Substitutions in a minibinder against a DUF3168 domain-containing protein

The target is a DUF3168 domain-containing protein from Rhodobacterales, or possibly one domain of it.

Target sequence: MSLALSGALQGAVYSALTGDAALVALVGAQIYDAPLPSGGALPLGEHVTLGEEVVKPFGSATSSGGVHDFDVVVHSTANGFAAAKTVAAAVSGVLVDASLAVTGGHLVSLQFLKAKAKRGVAPELRRIEMRFRAVVEDI

Starting binder sequence: DNLMSPKDLEEMKDNLRKLLQAKHEPKELSEPMTYIRAIHKLQKKYGAGSPGMKRYFRRVLLEVRDEFLASQ

In silico complex, binder last:
Amino acid sequence: MSLALSGALQGAVYSALTGDAALVALVGAQIYDAPLPSGGALPLGEHVTLGEEVVKPFGSATSSGGVHDFDVVVHSTANGFAAAKTVAAAVSGVLVDASLAVTGGHLVSLQFLKAKAKRGVAPELRRIEMRFRAVVEDI
Amino acid sequence: DNLMSPKDLEEMKDNLRKLLQAKHEPKELSEPMTYIRAIHKLQKKYGAGSPGMKRYFRRVLLEVRDEFLASQ
């Protein structure tokens, strides 16, 4: 049950991100639902990947669902965090308190948990790992 | 089919170009939320009304963005 909603939630998140004009202006079409293959050309500028997810189910005799903690990672080739932080702000603006249609479930809440700003491996000099929490009920 | 008049299309492109240029100027780096809100305002003005208009606005935005980056 909760694993089926994991895919639906990821699809809803991807659609919300790719549909936001401010994020598109910042990163273009460079929003990916999987890590980019190593050895290929890295996108110049900023790009966004959907990262790992942890799901903790909840339920009683009358209610069930999952708490989905998932990562959104901003990658940047800039020398400094300003560009990546602008993209992260746009990502947060799309997802925090969003009303997303999750097929087979009802999104109760979507909140920002934390972010870690890190140096990446060249040529991606900066990375911001963002974590969000979505509470989804089964329907 | 034309999803908007040629005049409205050129106005939209000009507004997008101005925002892309302003974002890349040094004095405009201080407030990312101003840029984000400005783009959202253009999406509301030109990309509202239907899913088709939203997709069309996105397509034009990507084209203008590609042209802008190629000129840098």

All structures and binding outcomes described here come from computation, and none has been measured.

What does M33F do in the binder's second helix? M33 only grazes the target's A89. The substitution is predicted to destabilize the complex greatly, so the starting design remains the current lead. No reliable binding pose emerges for the variant, perhaps because a rigid ring cannot fit where flexible methionine does.

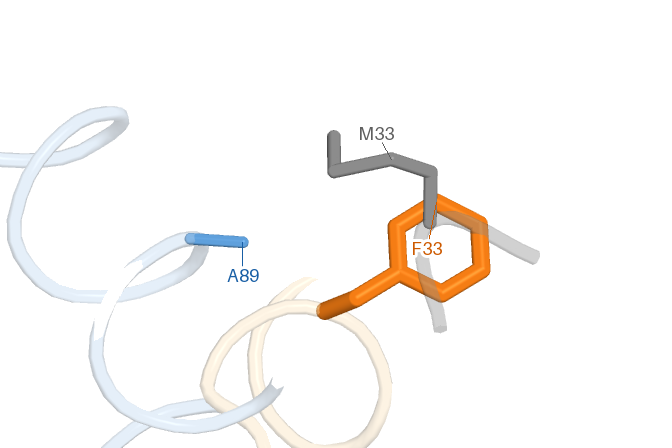
M33F beside target A89, with the variant laid onto the earlier pose; the old side chain is gray, the new one orange and the target blue. The close-ups each come from a single predicted structure, whose polar contacts are dashed; only those that persist from model to model count as bonds in the text.

How does K54L fare in the third helix? The binder's K54 rests against the target's G19. Computed binding goes down sharply, and lysine stays. The variant cannot be placed with confidence. A short, branched leucine may lack the reach and polar tip that suit this target loop.

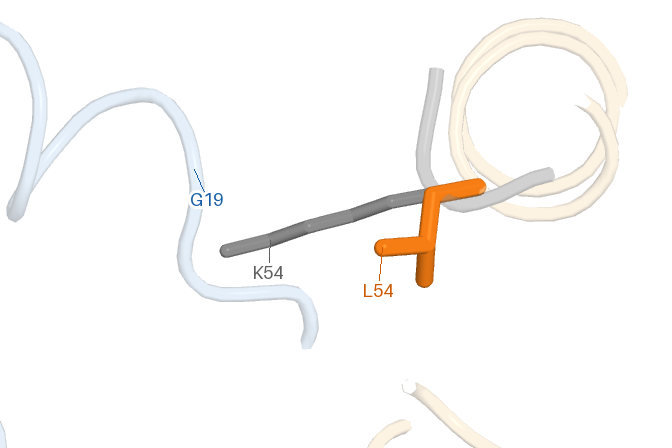
K54L near target G19, with the variant overlaid on the earlier pose.

What follows from H40M in the second helix? H40 hydrogen-bonds to the target's D20 and lies against both D20 and A22. The predicted effect is strongly negative, and the substitution is dropped. There is no dependable pose to inspect, but methionine probably leaves the aspartate without a hydrogen-bond donor it needs.

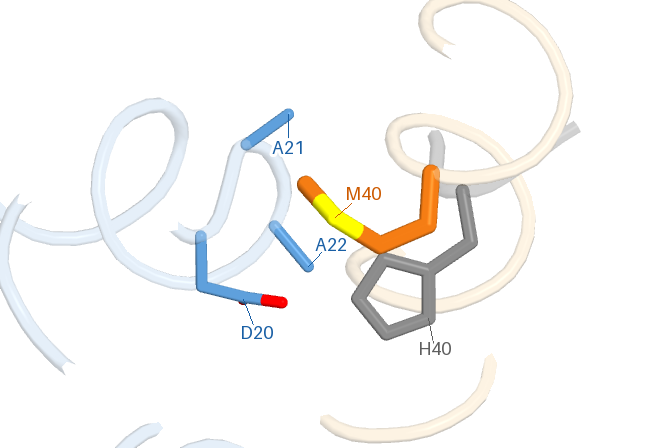
H40M with target D20, A21 and A22, shown on the earlier pose.

Does G52E, in the third helix, make a difference? The binder's G52 has no lasting contact with the target. This variant is predicted to bind much more tightly and becomes the current lead. E52 has no lasting contact either, but the pose shifts, bringing binder L16 against target A21 and binder L19 against target A22 and L26. Meanwhile the binder's Y35, I36 and I39 leave the target's L26, A89 and A21, respectively. The gain seems indirect: glutamate favors a helix more than glycine does, and may steady a shape that engages the first helix.

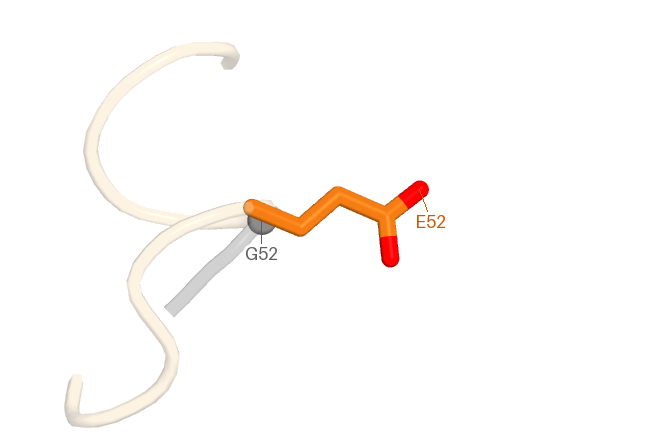
G52E, with the old binder laid onto the new pose and no target residue near enough to draw.

With E52 in place, what does K23M do? K23, in the binder's first helix, hydrogen-bonds to the backbone of target A25 and touches L26. Computed binding falls steeply, so the current lead is unchanged. M23 still meets target L26, but the pose moves and the contacts made by binder L16 and L19 disappear. In this setting, the lysine's hydrogen bond may hold the first helix in position.

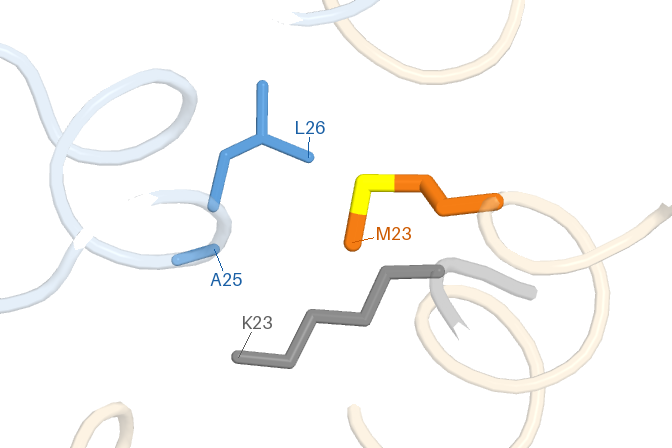
K23M next to target A25 and L26.

What about L29S, in the loop after the first helix? The binder's L29 just brushes the target's A82. The variant is predicted to bind far more weakly and is set aside. S29 makes no steady contact, and the pose shifts, undoing the contact changes listed for G52E. Leucine may help organize the loop that positions the first helix.

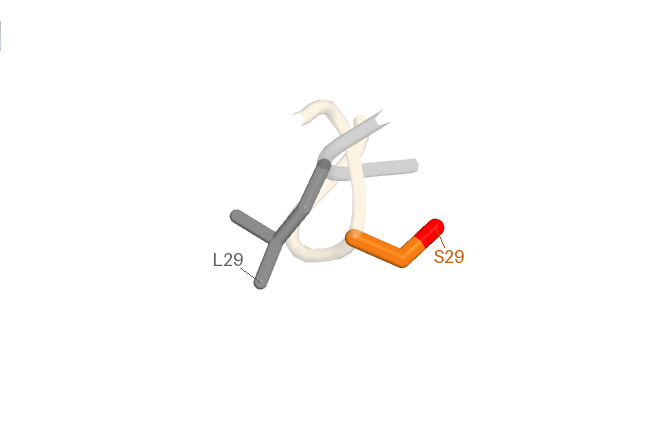
L29S, with the old binder overlaid on the new pose and no target residue within drawing range.

How does an aromatic substitution, H40F, play out? In the current lead, H40 hydrogen-bonds to target D20 and sits against A90 and G93. The predicted effect is large and negative, so histidine is kept. The variant finds no convincing pose. Phenylalanine retains a ring but, like methionine, offers aspartate no hydrogen bond, which suggests that polarity matters here.

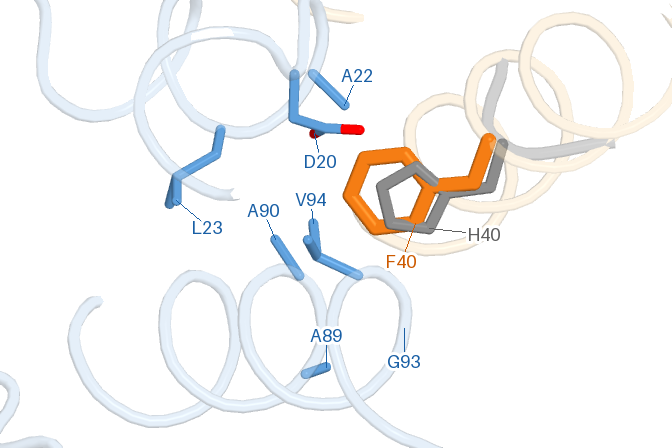
H40F on the earlier pose, among target residues including D20, A90, G93 and V94.

What happens with I36L, an exchange of isomers? I36, in the second helix, nestles against the target's A22 and A90. The substitution is predicted to destabilize the complex severely and is not kept. Its pose is too uncertain to give new contacts. Since size and hydrophobicity hardly change, the fit against these alanines probably depends on where the side chain branches.

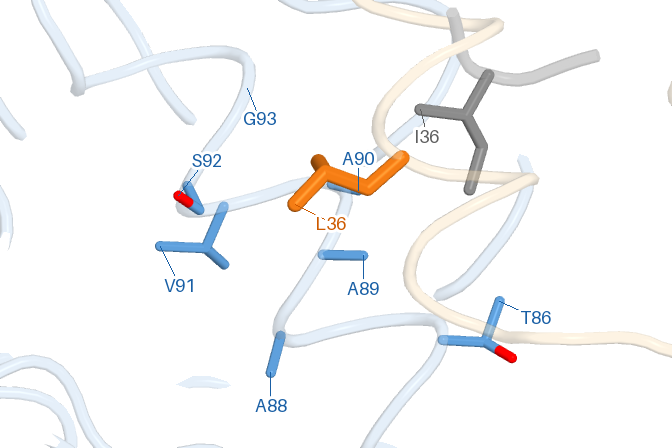
I36L on the earlier pose, near target residues including T86, A89, A90 and G93.

What comes of removing a side chain with L61G? L61, in the third helix, presses on the target's A21, V24 and A25. Computed binding goes up, and the current lead now carries G52E and L61G. G61 only skims those same residues. Elsewhere, binder K23 gains a hydrogen bond to the backbone of target L26, plus packing and a salt bridge with E46, while binder I36 and H40 lose touch with target A22 and A90, respectively. Less bulk may let the binder settle more favorably, despite glycine's usual cost in a helix.

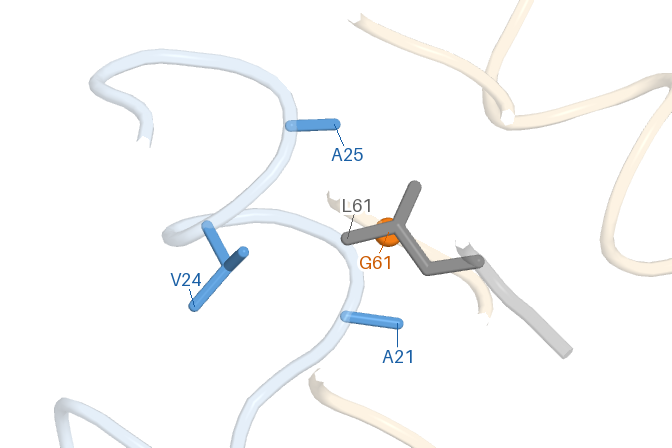
L61G facing target A21, V24 and A25.

How does this lead respond to K23I? Besides its bonds to target L26 and E46, K23 now touches A83, and its backbone hydrogen-bonds to target T86 and the backbone of A83. Computed binding is about the same, and K23 is retained. I23 lies against target L26, A83 and T86 without those polar bonds, and binder H40 loses contact with target V94. Nonpolar packing may make up for what lysine supplied.

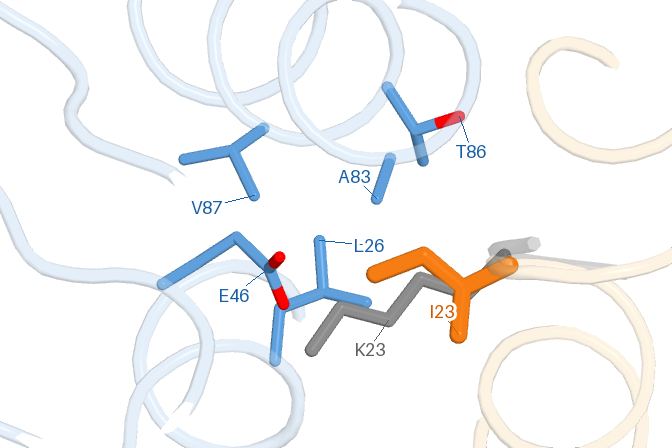
K23I among target L26, E46, A83, T86 and V87.

What does H24M do next door? H24, a binder loop residue, leans on the target's A83. The variant is predicted to bind much more weakly, leaving the current lead in place. No trustworthy pose results, and the contact with A83 does not by itself explain so large a loss.

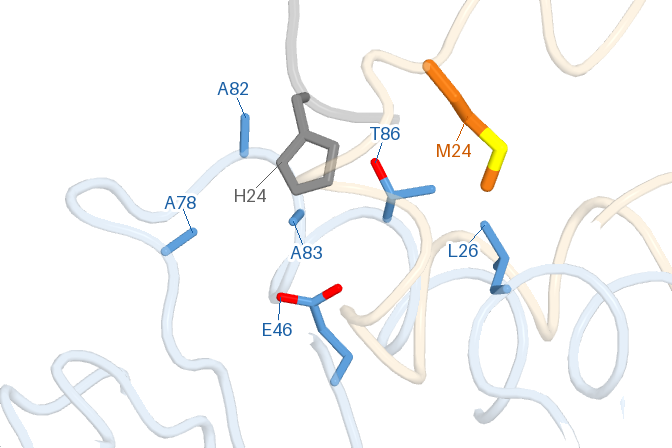
H24M on the earlier pose, with nearby target residues including A82, A83 and T86.

What is the effect of G61W? The binder's G61 is only faintly in contact with target A21, V24 and A25. Computed binding goes down, so glycine stays. W61 packs against target V24 and A25, and binder I36 and H40 recover the contacts lost with L61G. Binder K23 gains a hydrogen bond to the backbone of target A25 but loses E46, and binder L20 comes off A25. As with leucine, bulk here may prop the binder away from its preferred seating.

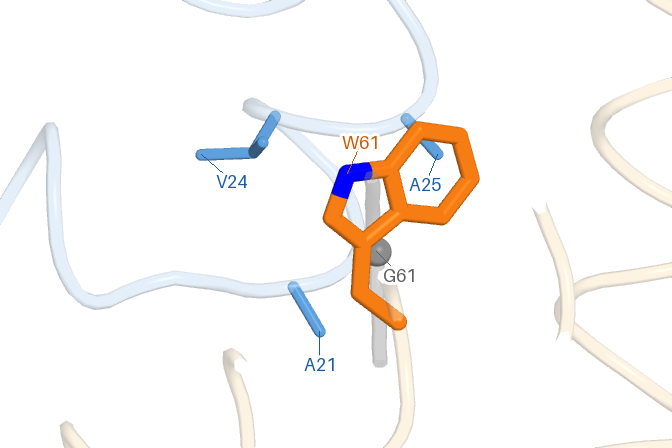
G61W opposite target A21, V24 and A25.

Does K23R, which keeps the positive charge, change anything? K23 reaches target L26, E46 and A83, with backbone hydrogen bonds to A83 and T86. The predicted effect is roughly neutral, and the current lead stands. R23 keeps those backbone bonds and touches target L26 and T86, but forms no salt bridge with E46; binder F57 also leaves target A21. The salt bridge therefore seems dispensable.

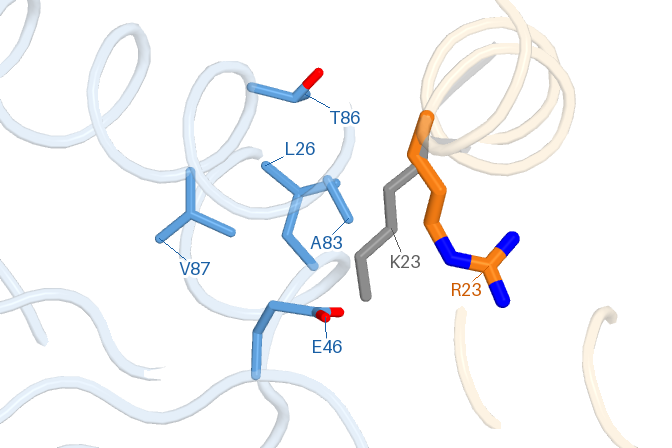
K23R surrounded by target L26, E46, A83, T86 and V87.

How does the second helix take I39Y? The binder's I39 sits on the target's A22. The substitution is predicted to destabilize the complex heavily and is discarded. The binder adopts a different pose, with Y39 against target A89. Tyrosine is probably too large for the space isoleucine fills.

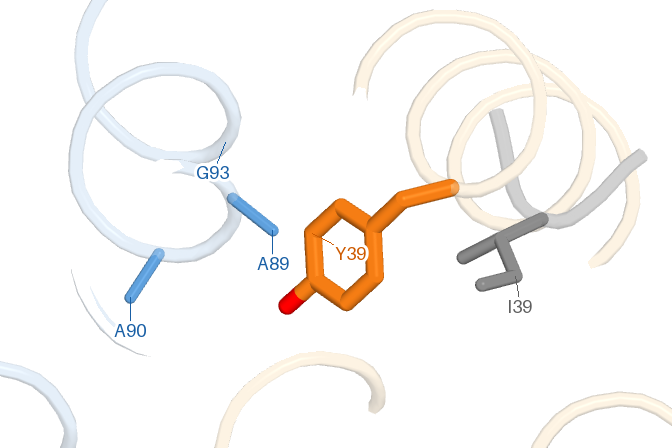
I39Y with target A89, A90 and G93, the old binder laid onto the new pose.

What happens when R58Q removes a charge from the third helix? R58 hydrogen-bonds to the backbone of target T18 and rests on V24. Computed binding holds about level, and arginine remains. Q58 makes the same contacts, suggesting that a long hydrogen-bond donor is enough, charged or not.

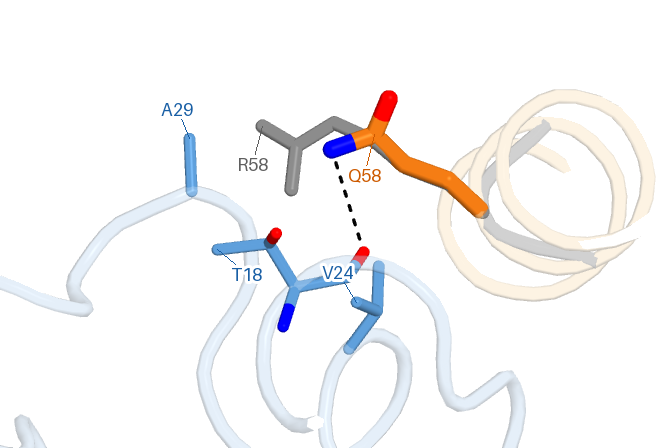
R58Q alongside target T18, V24 and A29.

What about L62T, a turn farther along? The binder's L62 lies against target V24 and G28. The variant is predicted to bind about as tightly as the current lead and is not adopted. T62 merely grazes V24, and hydrogen bonds from binder K23 to target T86 and from binder R58 to target T18 are lost. Close packing at position 62 appears to contribute little.

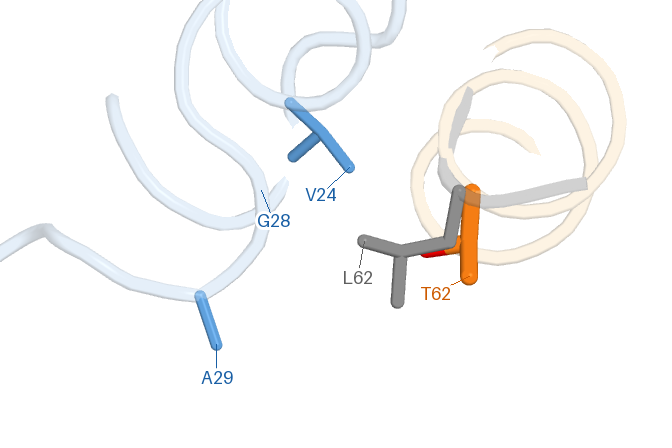
L62T beside target V24, G28 and A29.

How does K23M behave with G61 present? Here K23 engages target L26, E46, A83 and T86. Computed binding is essentially unchanged, and lysine is kept. M23 packs against all of those residues without the polar bonds. The same substitution was very costly before L61G, so the broader packing now available may make lysine's hydrogen bonding unnecessary.

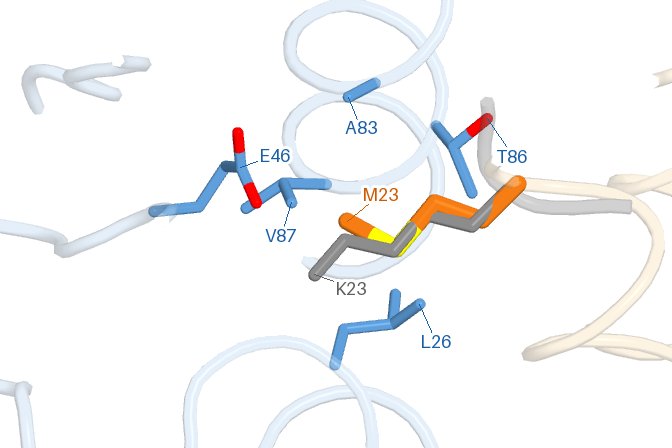
K23M amid target L26, E46, A83, T86 and V87.

What does H40R bring? The binder's H40 hydrogen-bonds to target D20 and touches G93 and V94. The predicted effect is close to neutral, so histidine stays. R40 forms a salt bridge with D20, and both contacts G93 and hydrogen-bonds to its backbone. Set beside methionine and phenylalanine, arginine supports the inference that this position needs a polar partner for D20.

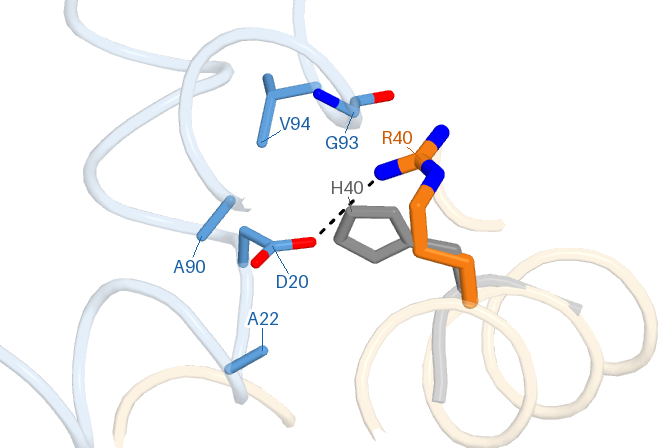
H40R with target D20, A22, A90, G93 and V94.

The best design overall carries G52E and L61G. It has a confidently modelled interface and is predicted to bind far more tightly than the start.

Final binder sequence: DNLMSPKDLEEMKDNLRKLLQAKHEPKELSEPMTYIRAIHKLQKKYGAGSPEMKRYFRRVGLEVRDEFLASQ

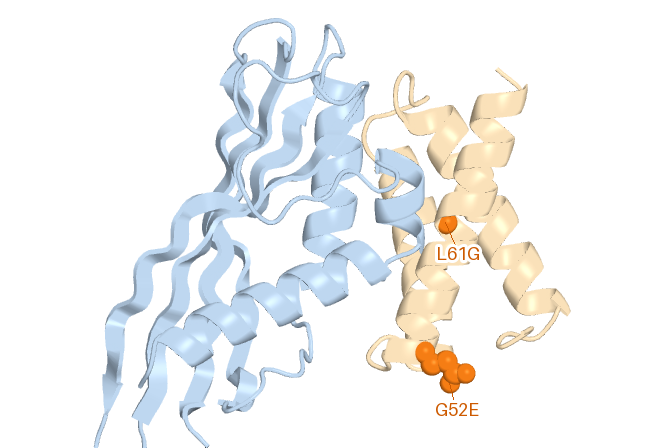
The whole final complex, with the target pale blue, the binder pale orange and the side chains that differ from the start as orange spheres.

What does this target want from a binder? The predictions favor closely fitted nonpolar side chains over its alanine-rich helices. Binder L16, L19, L20, I39 and F57 cover the target's A21 to L26 stretch, while binder P32, M33 and I36 meet target T86, A89 and A90. Shape counts: methionine is preferred to phenylalanine at binder position 33, isoleucine to leucine at 36 and to tyrosine at 39, and glycine to leucine or tryptophan at 61.

Around that packing, the predictions favor a donor for target D20 at binder position 40, either histidine or arginine, and disfavor the nonpolar residues tried there. They also favor keeping binder K54, which ends up hydrogen-bonded to target S15, along with E52, H24 and L29, whose importance exceeds their direct contacts. Binder Q43 and R65 hydrogen-bond to the target's backbone but are untested. In the final setting there is latitude at binder position 23 for lysine, arginine, methionine or isoleucine, at 58 for glutamine and at 62 for threonine. The changes to avoid, by these predictions, are added bulk against the target's alanines, loss of the polar partner for D20, and substitutions that pull the binder's first helix off the surface.